# Shaping an antibody against a sulfur carrier protein

Our target was the molybdopterin synthase sulfur carrier subunit from Alphaproteobacteria: MKIFYFSWVREKVGISNEDFSLPQHVTNIEQLAKFLQSKGGGYSDAFADLSVIKAAVNREHVKLDCAISENDEVAFFPPVTGG

Our starting binder was an antibody Fv: VH: EVQLQESGPSLVKPSQTLSLTCSVTGDSILGHFWSWIRKFPGNKLEYMGYILDEEIIFYHPSLKSRISITRDTSKNQYYLQLNSVTTEDTATYYCARDPLEYWGQGTSVTVSS VL: DIVLTQSPATLSVTPGDSVSLSCRASQSVGTHLHWYQQKSHESPRLLIKYASTLLSGIPSRFSGSGSGTDFTLSINSVETEDFGMYFCQQSSLLGDTFGGGTKLEIK

Here is the predicted structure of the unmutated complex.
């Protein structure tokens, strides 16, 4: 899986993208965001409040309950109208 | 159903700026990735870039110094600006909604003296 | 950039023939490989997404296969409406790329 970070999410995480090996227990966007939050540092700061985080899977804007798989391209970013 | 339509000049002189508009109907441009693609004489397609919003924009590296993609949410439009054009920029230009299922009809642009 | 190499460049066939079009990537794209048809004076039409998923409204004679670097579009019993250009495309937020195309023409 490849994960992209945009805008203030990118600034807090400190990288623009990464290759990510999806753990078997992580099956949707919310679980992925919580997993990333648990990494600490900039990840904990970026994912502290999921209500201000939007996601896309394979360039389609999705809700937090959207299923994901190892082959997906995931993007995290603030709300479109100005985060 | 979402529909896209390109508009702009069909002829641009070398060294000038090419400016195109994509008008989107049937859905809002908010919350989607919007792209520009061009097709050269000889059927070669090039993905030029995308915009999600003013902070999330991608440009093809070969175009990065002279391309700009912007949007106007109040008009439900997004735009291509390509600076310092040459005859090698002669192509049919398409706007599209990613992941590239919905395309405009295309607009032919010739760069010539 | 990920380079997509399509072969053959031109494929001349008689209606009723079955054909396979190849697309090869310079590095793995997983299943993020898509197929388009473009007829003269028309916009590209998405046929197959994610290597093998046929779009609604596309005839079942079209199929796609492959993963990683080697992909195939197959047309079982070509019809006269199928002649035109075929492109593969890889999708990435680091930048999409297209293959050079295969022209399917009447023999």
């Amino acid at each position: 899986m490849k994960i992209f970070y945009f805008s203030w999410v990118r600034e807090k995480v400190g990288i623009s993208n990464e290759d990510f090996s999806l753990p078997q227990h992580v099956t949707n966007i919310e679980q992925l965001a919580k997993f990333l939050q648990s990494k600490g540092g900039g990840y904990s700061d970026a994912f502290a409040d999921l209500s201000v985080i939007k996601a896309a899977v394979n360039r389609e804007h999705v809700k937090l309950d959207c299923a994901i798989s190892e082959n997906d391209e995931v993007a995290f970013f603030p709300p479109v109208t100005g985060g | 159903e979402v529909q896209l339509q390109e508009s702009g000049p069909s002829l641009v002189k070398p060294s000038q700026t090419l400016s195109l508009t994509c008008s989107v109907t049937g859905d809002s441009i908010l919350g989607h990735f919007w792209s520009w693609i061009r097709k050269f004489p000889g059927n070669k397609l090039e993905y030029m870039g995308y915009i999600l919003d003013e902070e999330i924009i991608f440009y093809h590296p070969s175009l990065k110094s002279r391309i700009s993609i912007t949007r106007d949410t109040s008009k439900n439009q997004y735009y291509l600006q390509l600076n310092s054009v040459t005859t090698e920029d002669t192509a049919t230009y398409y706007c599209a909604r990613d992941p590239l299922e919905y395309w405009g009809q295309g607009t032919s642009v010739t760069v010539s003296s | 950039d990920i380079v997509l190499t399509q072969s053959p460049a031109t494929l001349s066939v008689t209606p009723g023939d079955s054909v396979s079009l190849s697309c090869r990537a310079s590095q793995s794209v997983g299943t993020h490989l898509h197929w388009y048809q473009q007829k003269s004076h028309e916009s590209p039409r998405l046929l197959i997404k994610y290597a093998s998923t046929l779009l609604s409204g596309i005839p079942s004679r079209f199929s796609g296969s492959g993963s990683g670097t080697d992909f195939t579009l197959s047309i079982n019993s070509v019809e006269t409406e199928d002649f035109g250009m075929y492109f593969c495309q890889q999708s990435s937020l680091l930048g999409d790329t297209f293959g050079g195309g295969t022209k399917l023409e009447i023999k």

Residues are numbered sequentially along each chain. Every structure and binding outcome here came from computational prediction, not from measurement.

The site offered an aromatic patch on the target's strands, made of F4, F6 and F77, alongside the polar target residues N58, R59, E60, N71 and E73. The starting antibody met the aromatics with leucines and an isoleucine, and surrounded target R59 with rings and aspartates. Each trial was built on, and compared with, the best design so far, which I'll call the reference.

## The heavy chain around target R59 and H61

The first trial combined heavy F33D and D98W. Both original residues lay against target R59, and the aspartate also formed a salt bridge with it. Here the pair sharply lowered predicted binding. No reliable pose emerged. Losing the salt bridge and a ring's support could explain that, but the two mutations could not be judged separately.

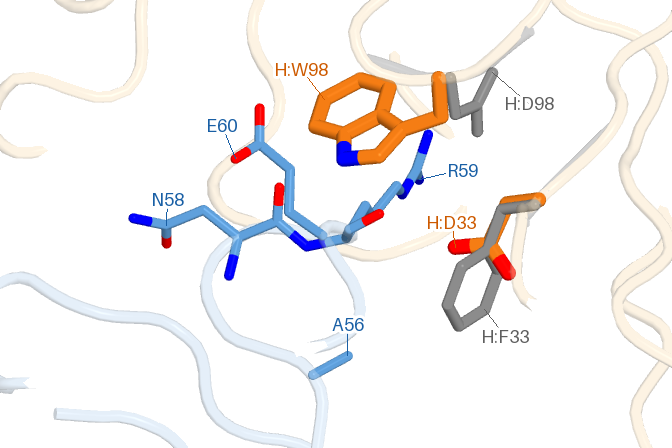
Heavy F33D and D98W laid onto the earlier pose near target A56, N58, R59 and E60, with old side chains gray, new ones orange and target residues blue. The close-ups each come from a single predicted structure, whose polar contacts are dashed; the text goes by what most predictions agree on, which may be fewer bonds.

Next came heavy G31P and I56P. The glycine had grazed target H61 and V80, while the isoleucine rested on target F6 and F77. With both prolines in place, the target was predicted to be engaged about as well as by the reference, which we kept. The pose shifted. Heavy P31 made a backbone hydrogen bond to target H61 and met target F77 and T81, but heavy P56 had no lasting contact. Gains and losses may have cancelled.

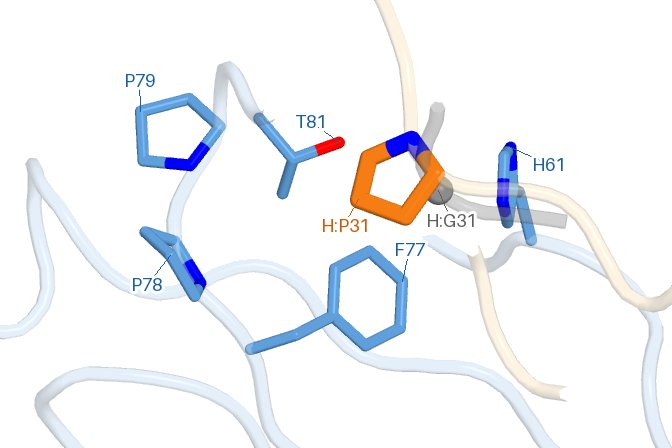
Heavy G31P near target H61, F77 and T81, with the old binder laid onto the new pose.

Trial 3, heavy F33Y, added a hydroxyl to the ring beside target R59. Applied to this binder, it was predicted to be highly detrimental to binding. The antibody could not be placed with confidence, so I can only infer that this position had little tolerance for a polar group.

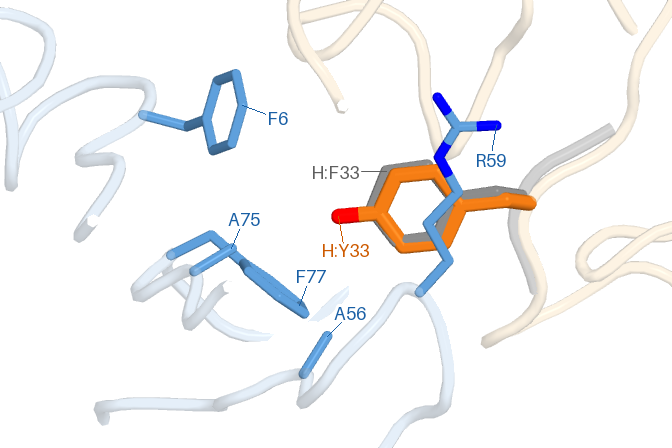
Heavy F33Y among target F6, A56, R59, A75 and F77.

Trial 4, heavy G31L, replaced the glycine that skimmed target H61 and V80. This variant's predicted binding outperformed the reference, and the leucine was carried forward. It only brushed target H61, so the contacts did not explain the gain.

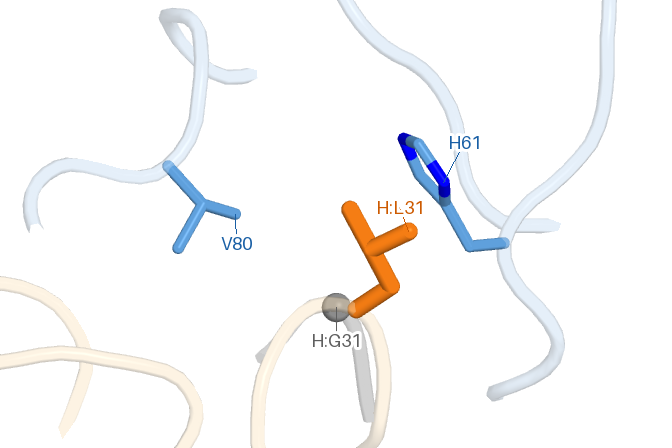
Heavy G31L beside target H61 and V80.

## The aromatic patch and the target's tail

Trial 5 was light L93F, in CDR-L3. The leucine had touched target F4, F6, R59 and E73, with a backbone hydrogen bond to the last. Here the mutation raised predicted binding, giving a new reference. Phenylalanine kept all those contacts and also reached target A75. Meanwhile, heavy F33 met target A56, and light S92 gained a hydrogen bond to target E73. The larger ring probably filled this mostly nonpolar space more completely.

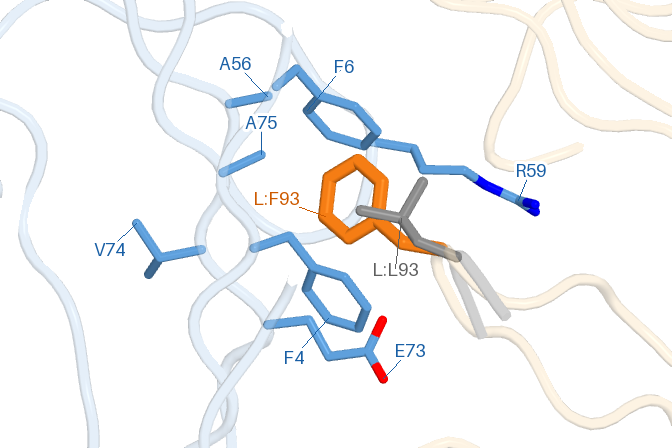
Light L93F among target F4, F6, R59, E73 and A75.

Trial 6 paired heavy L30Y with light H32R. The leucine had hardly reached target G83, at the tip of the C-terminal tail. The histidine had hydrogen-bonded to the backbone of target N71 and leaned on target D72. With both mutations in place, the modelled target was engaged better than by the reference, and both were kept.

Heavy Y30 lay along target V80 through G83 and hydrogen-bonded to the backbone of target V80, a residue that heavy L31 now packed against. Light R32 preserved the backbone bond and added a salt bridge to target E73, although heavy Y47 lost its hydrogen bond to target R59. Covering the tail, pairing the charge, or both could have helped.

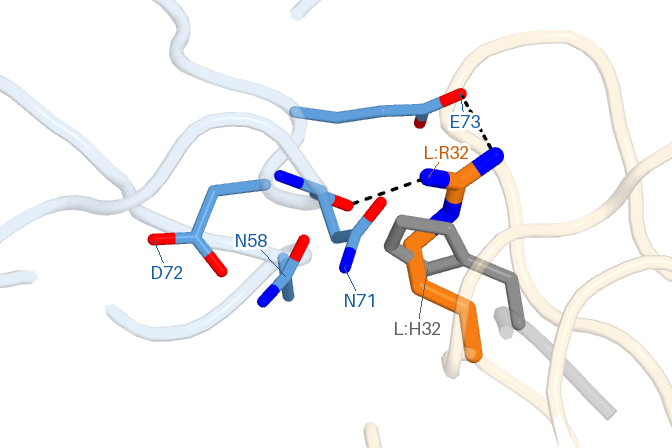
Light H32R beside target N58, N71, D72 and E73.

Trial 7 changed the same positions through heavy Y30A and light R32N, replacing the ring on the tail and the partner of target N71 and E73. Applied to this binder, the pair was predicted to be strongly detrimental to binding. Alanine only skimmed the tail, and asparagine scarcely reached target E73. Both seemed too short to do their predecessors' work.

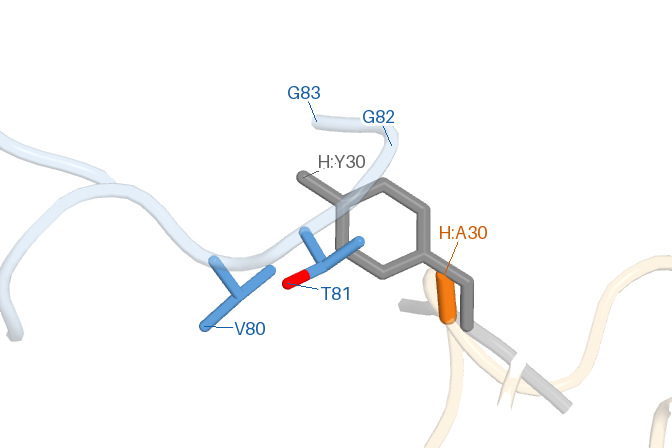
Heavy Y30A beside target V80, T81, G82 and G83.

## Around target N71 and E73

Trial 8 combined heavy F33Y with light S92N. The phenylalanine sat against target A56 and R59. The serine hydrogen-bonded to target E73 and, through its backbone, to target R59. This variant's predicted binding fell far below the reference's. There was no trustworthy pose to inspect. Heavy F33Y had already done badly alone, so we learned little about the asparagine.

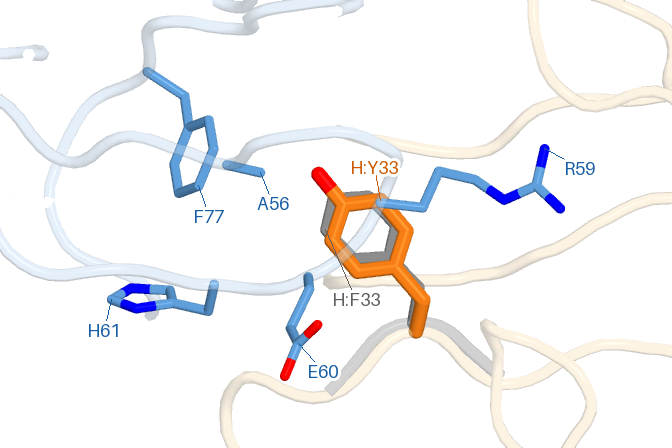
Heavy F33Y laid onto the earlier pose near target A56, R59, E60, H61 and F77.

Trial 9 brought light T31F and R32L. The threonine had grazed target N71, while the arginine held that residue's backbone and paired with target E73. Here the mutations greatly lowered predicted binding. Light F31 settled against target N71, and light L32 against target N58 and E73, but the arginine's polar bonds were gone. Heavy Y30 and heavy R71 also lost contacts with target T81. Greasy packing was probably a poor exchange on so polar a surface.

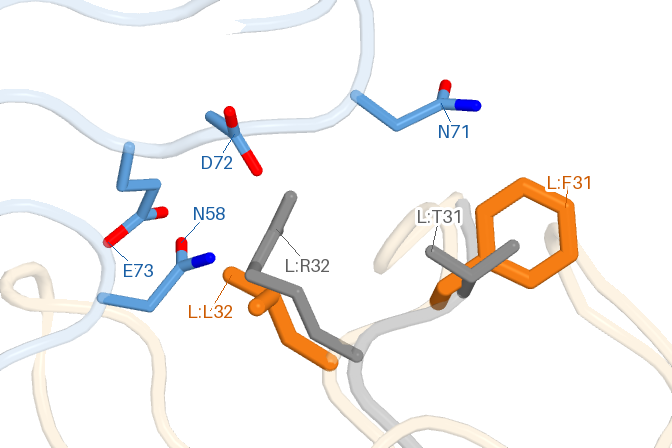
Light T31F and R32L near target N58, N71, D72 and E73.

Trial 10 joined heavy I56V to light G30S. The isoleucine had covered target F6 and F77, and the glycine had made only glancing contact with target N71. With these mutations in place, the target was predicted to be engaged better than by the reference, so this design took over. Valine retained both aromatic contacts, and serine packed against target N71 and hydrogen-bonded to it. Heavy Y47 regained its bond to target R59, and heavy D53 gained one to the backbone of target T81. The added hydrogen bonds plausibly helped, though neither mutation was tested alone.

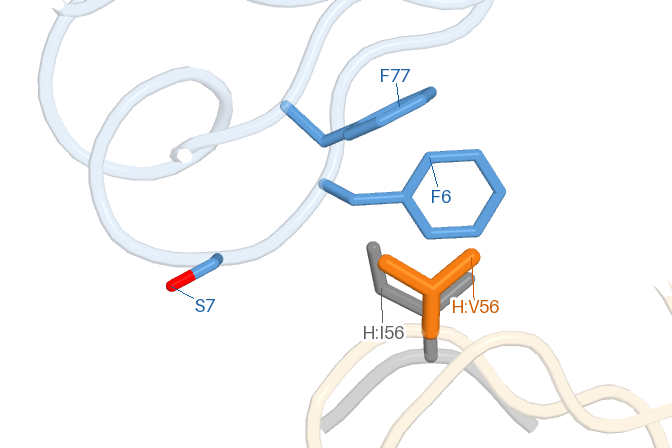
Heavy I56V beside target F6, S7 and F77.

## The tail and the polar edge

Trial 11, heavy D53E, lengthened the aspartate that touched target V80 and bonded to the backbone of target T81. Applied to this binder, it was predicted to be severely detrimental to binding. Glutamate still touched the valine but lost the hydrogen bond. Heavy E54 and R71 also lost bonds to target T81, as did heavy E55 to target S7. The charge was unchanged, so one extra methylene apparently upset a network that depended on exact reach.

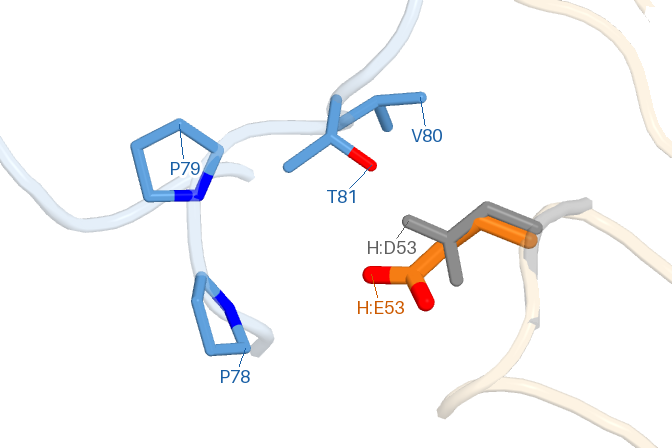
Heavy D53E near target P78, P79, V80 and T81.

In trial 12, heavy Y30S replaced the ring along the tail, and light S92Y replaced the serine bonded to target R59 and E73. This variant's computed binding underperformed the reference by a wide margin. Neither new residue kept a stable contact, and heavy L31, L52 and D53 lost interactions with the tail. New light-chain contacts with target N58 and N71 seemingly could not make up for disturbing two regions at once.

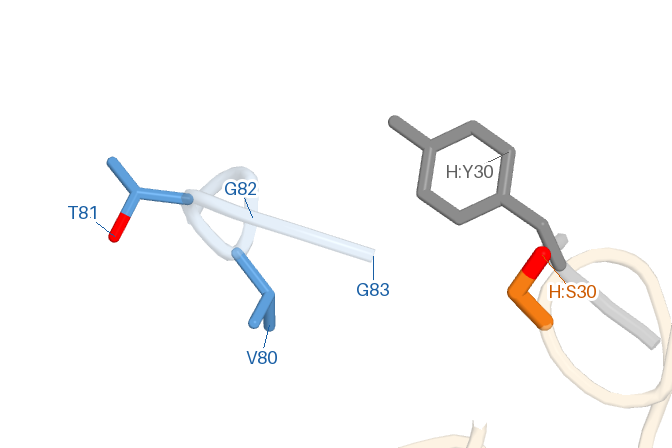
Heavy Y30S beside target V80, T81, G82 and G83.

Trial 13, light S30R, changed the serine that hydrogen-bonded to target N71. Here the mutation kept predicted binding roughly steady, and the reference retained serine. Arginine still lay against target N71 and reached target E70, forming a salt bridge and a bond to its backbone. Those gains may have been offset by losing the serine's hydrogen bond and the one between heavy Y47 and target R59.

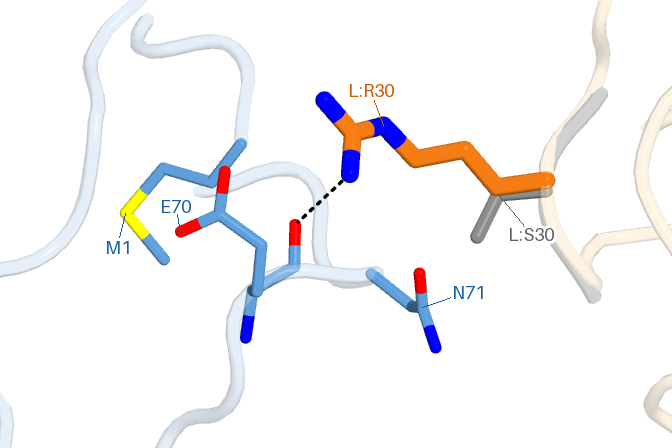
Light S30R near target M1, E70 and N71.

## CDR-L3 at the centre of the site

Trial 14 was light D96P, at an aspartate that formed a salt bridge with target R59. With proline in place, the modelled target was engaged far worse than by the reference. Proline hardly touched the arginine. The missing charge pair was the likely cause, although proline could also have constrained the loop.

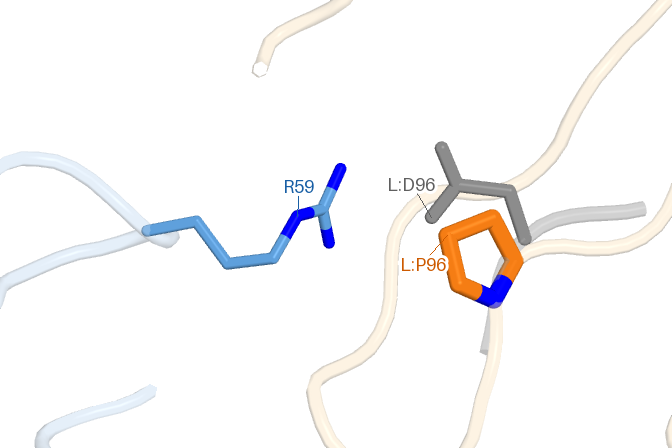
Light D96P beside target R59.

Trial 15, light F93Y, altered the ring that contacted target F4, F6, R59, E73 and A75. Applied to this binder, it was predicted to be very detrimental to binding. Tyrosine retained only the packing against target F4 and E73, without the backbone hydrogen bond, and heavy Y30 and R71 lost contacts with the tail. The hydroxyl probably fitted poorly in this nonpolar space and displaced the antibody.

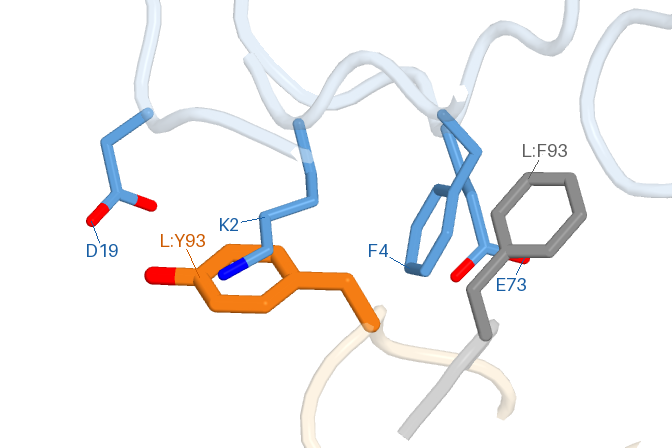
Light F93Y near target K2, F4, D19 and E73, with the old binder laid onto the new pose.

## The whole interface

The best design overall was the one from trial 10: VH: EVQLQESGPSLVKPSQTLSLTCSVTGDSIYLHFWSWIRKFPGNKLEYMGYILDEEVIFYHPSLKSRISITRDTSKNQYYLQLNSVTTEDTATYYCARDPLEYWGQGTSVTVSS VL: DIVLTQSPATLSVTPGDSVSLSCRASQSVSTRLHWYQQKSHESPRLLIKYASTLLSGIPSRFSGSGSGTDFTLSINSVETEDFGMYFCQQSSFLGDTFGGGTKLEIK

It carried heavy L30Y, G31L and I56V, together with light G30S, H32R and L93F. Its interface was modelled with confidence, and its predicted binding was far better than the starting antibody's.

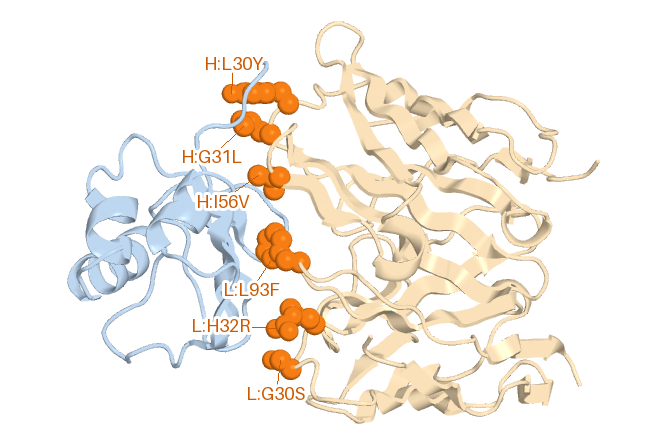
The final complex, with the target pale blue, the binder pale orange and side chains that differ from the start as orange spheres.

So what did this target want from a binder? At the centre, the predictions favored aspartates at light 96 and heavy 98 to pair with target R59, phenylalanines at heavy 33 and light 93, and an aliphatic side chain at heavy 56 over target F6 and F77. Along the tail, they favored tyrosine at heavy 30, leucine at heavy 31 and a short aspartate at heavy 53. Near target N71 and E73, they favored hydrogen-bond donors: serine or arginine at light 30, arginine at light 32 and serine at light 92. The evidence for heavy 30, 56 and 98 and for light 32 and 92 came only from paired mutations, so hold those preferences more loosely.

The predictions argued against removing the salt bridges, shrinking the ring on the tail, or putting hydrophobic side chains on the polar edge. They also argued against some very small changes: a hydroxyl on either central phenylalanine, or one more carbon at heavy 53.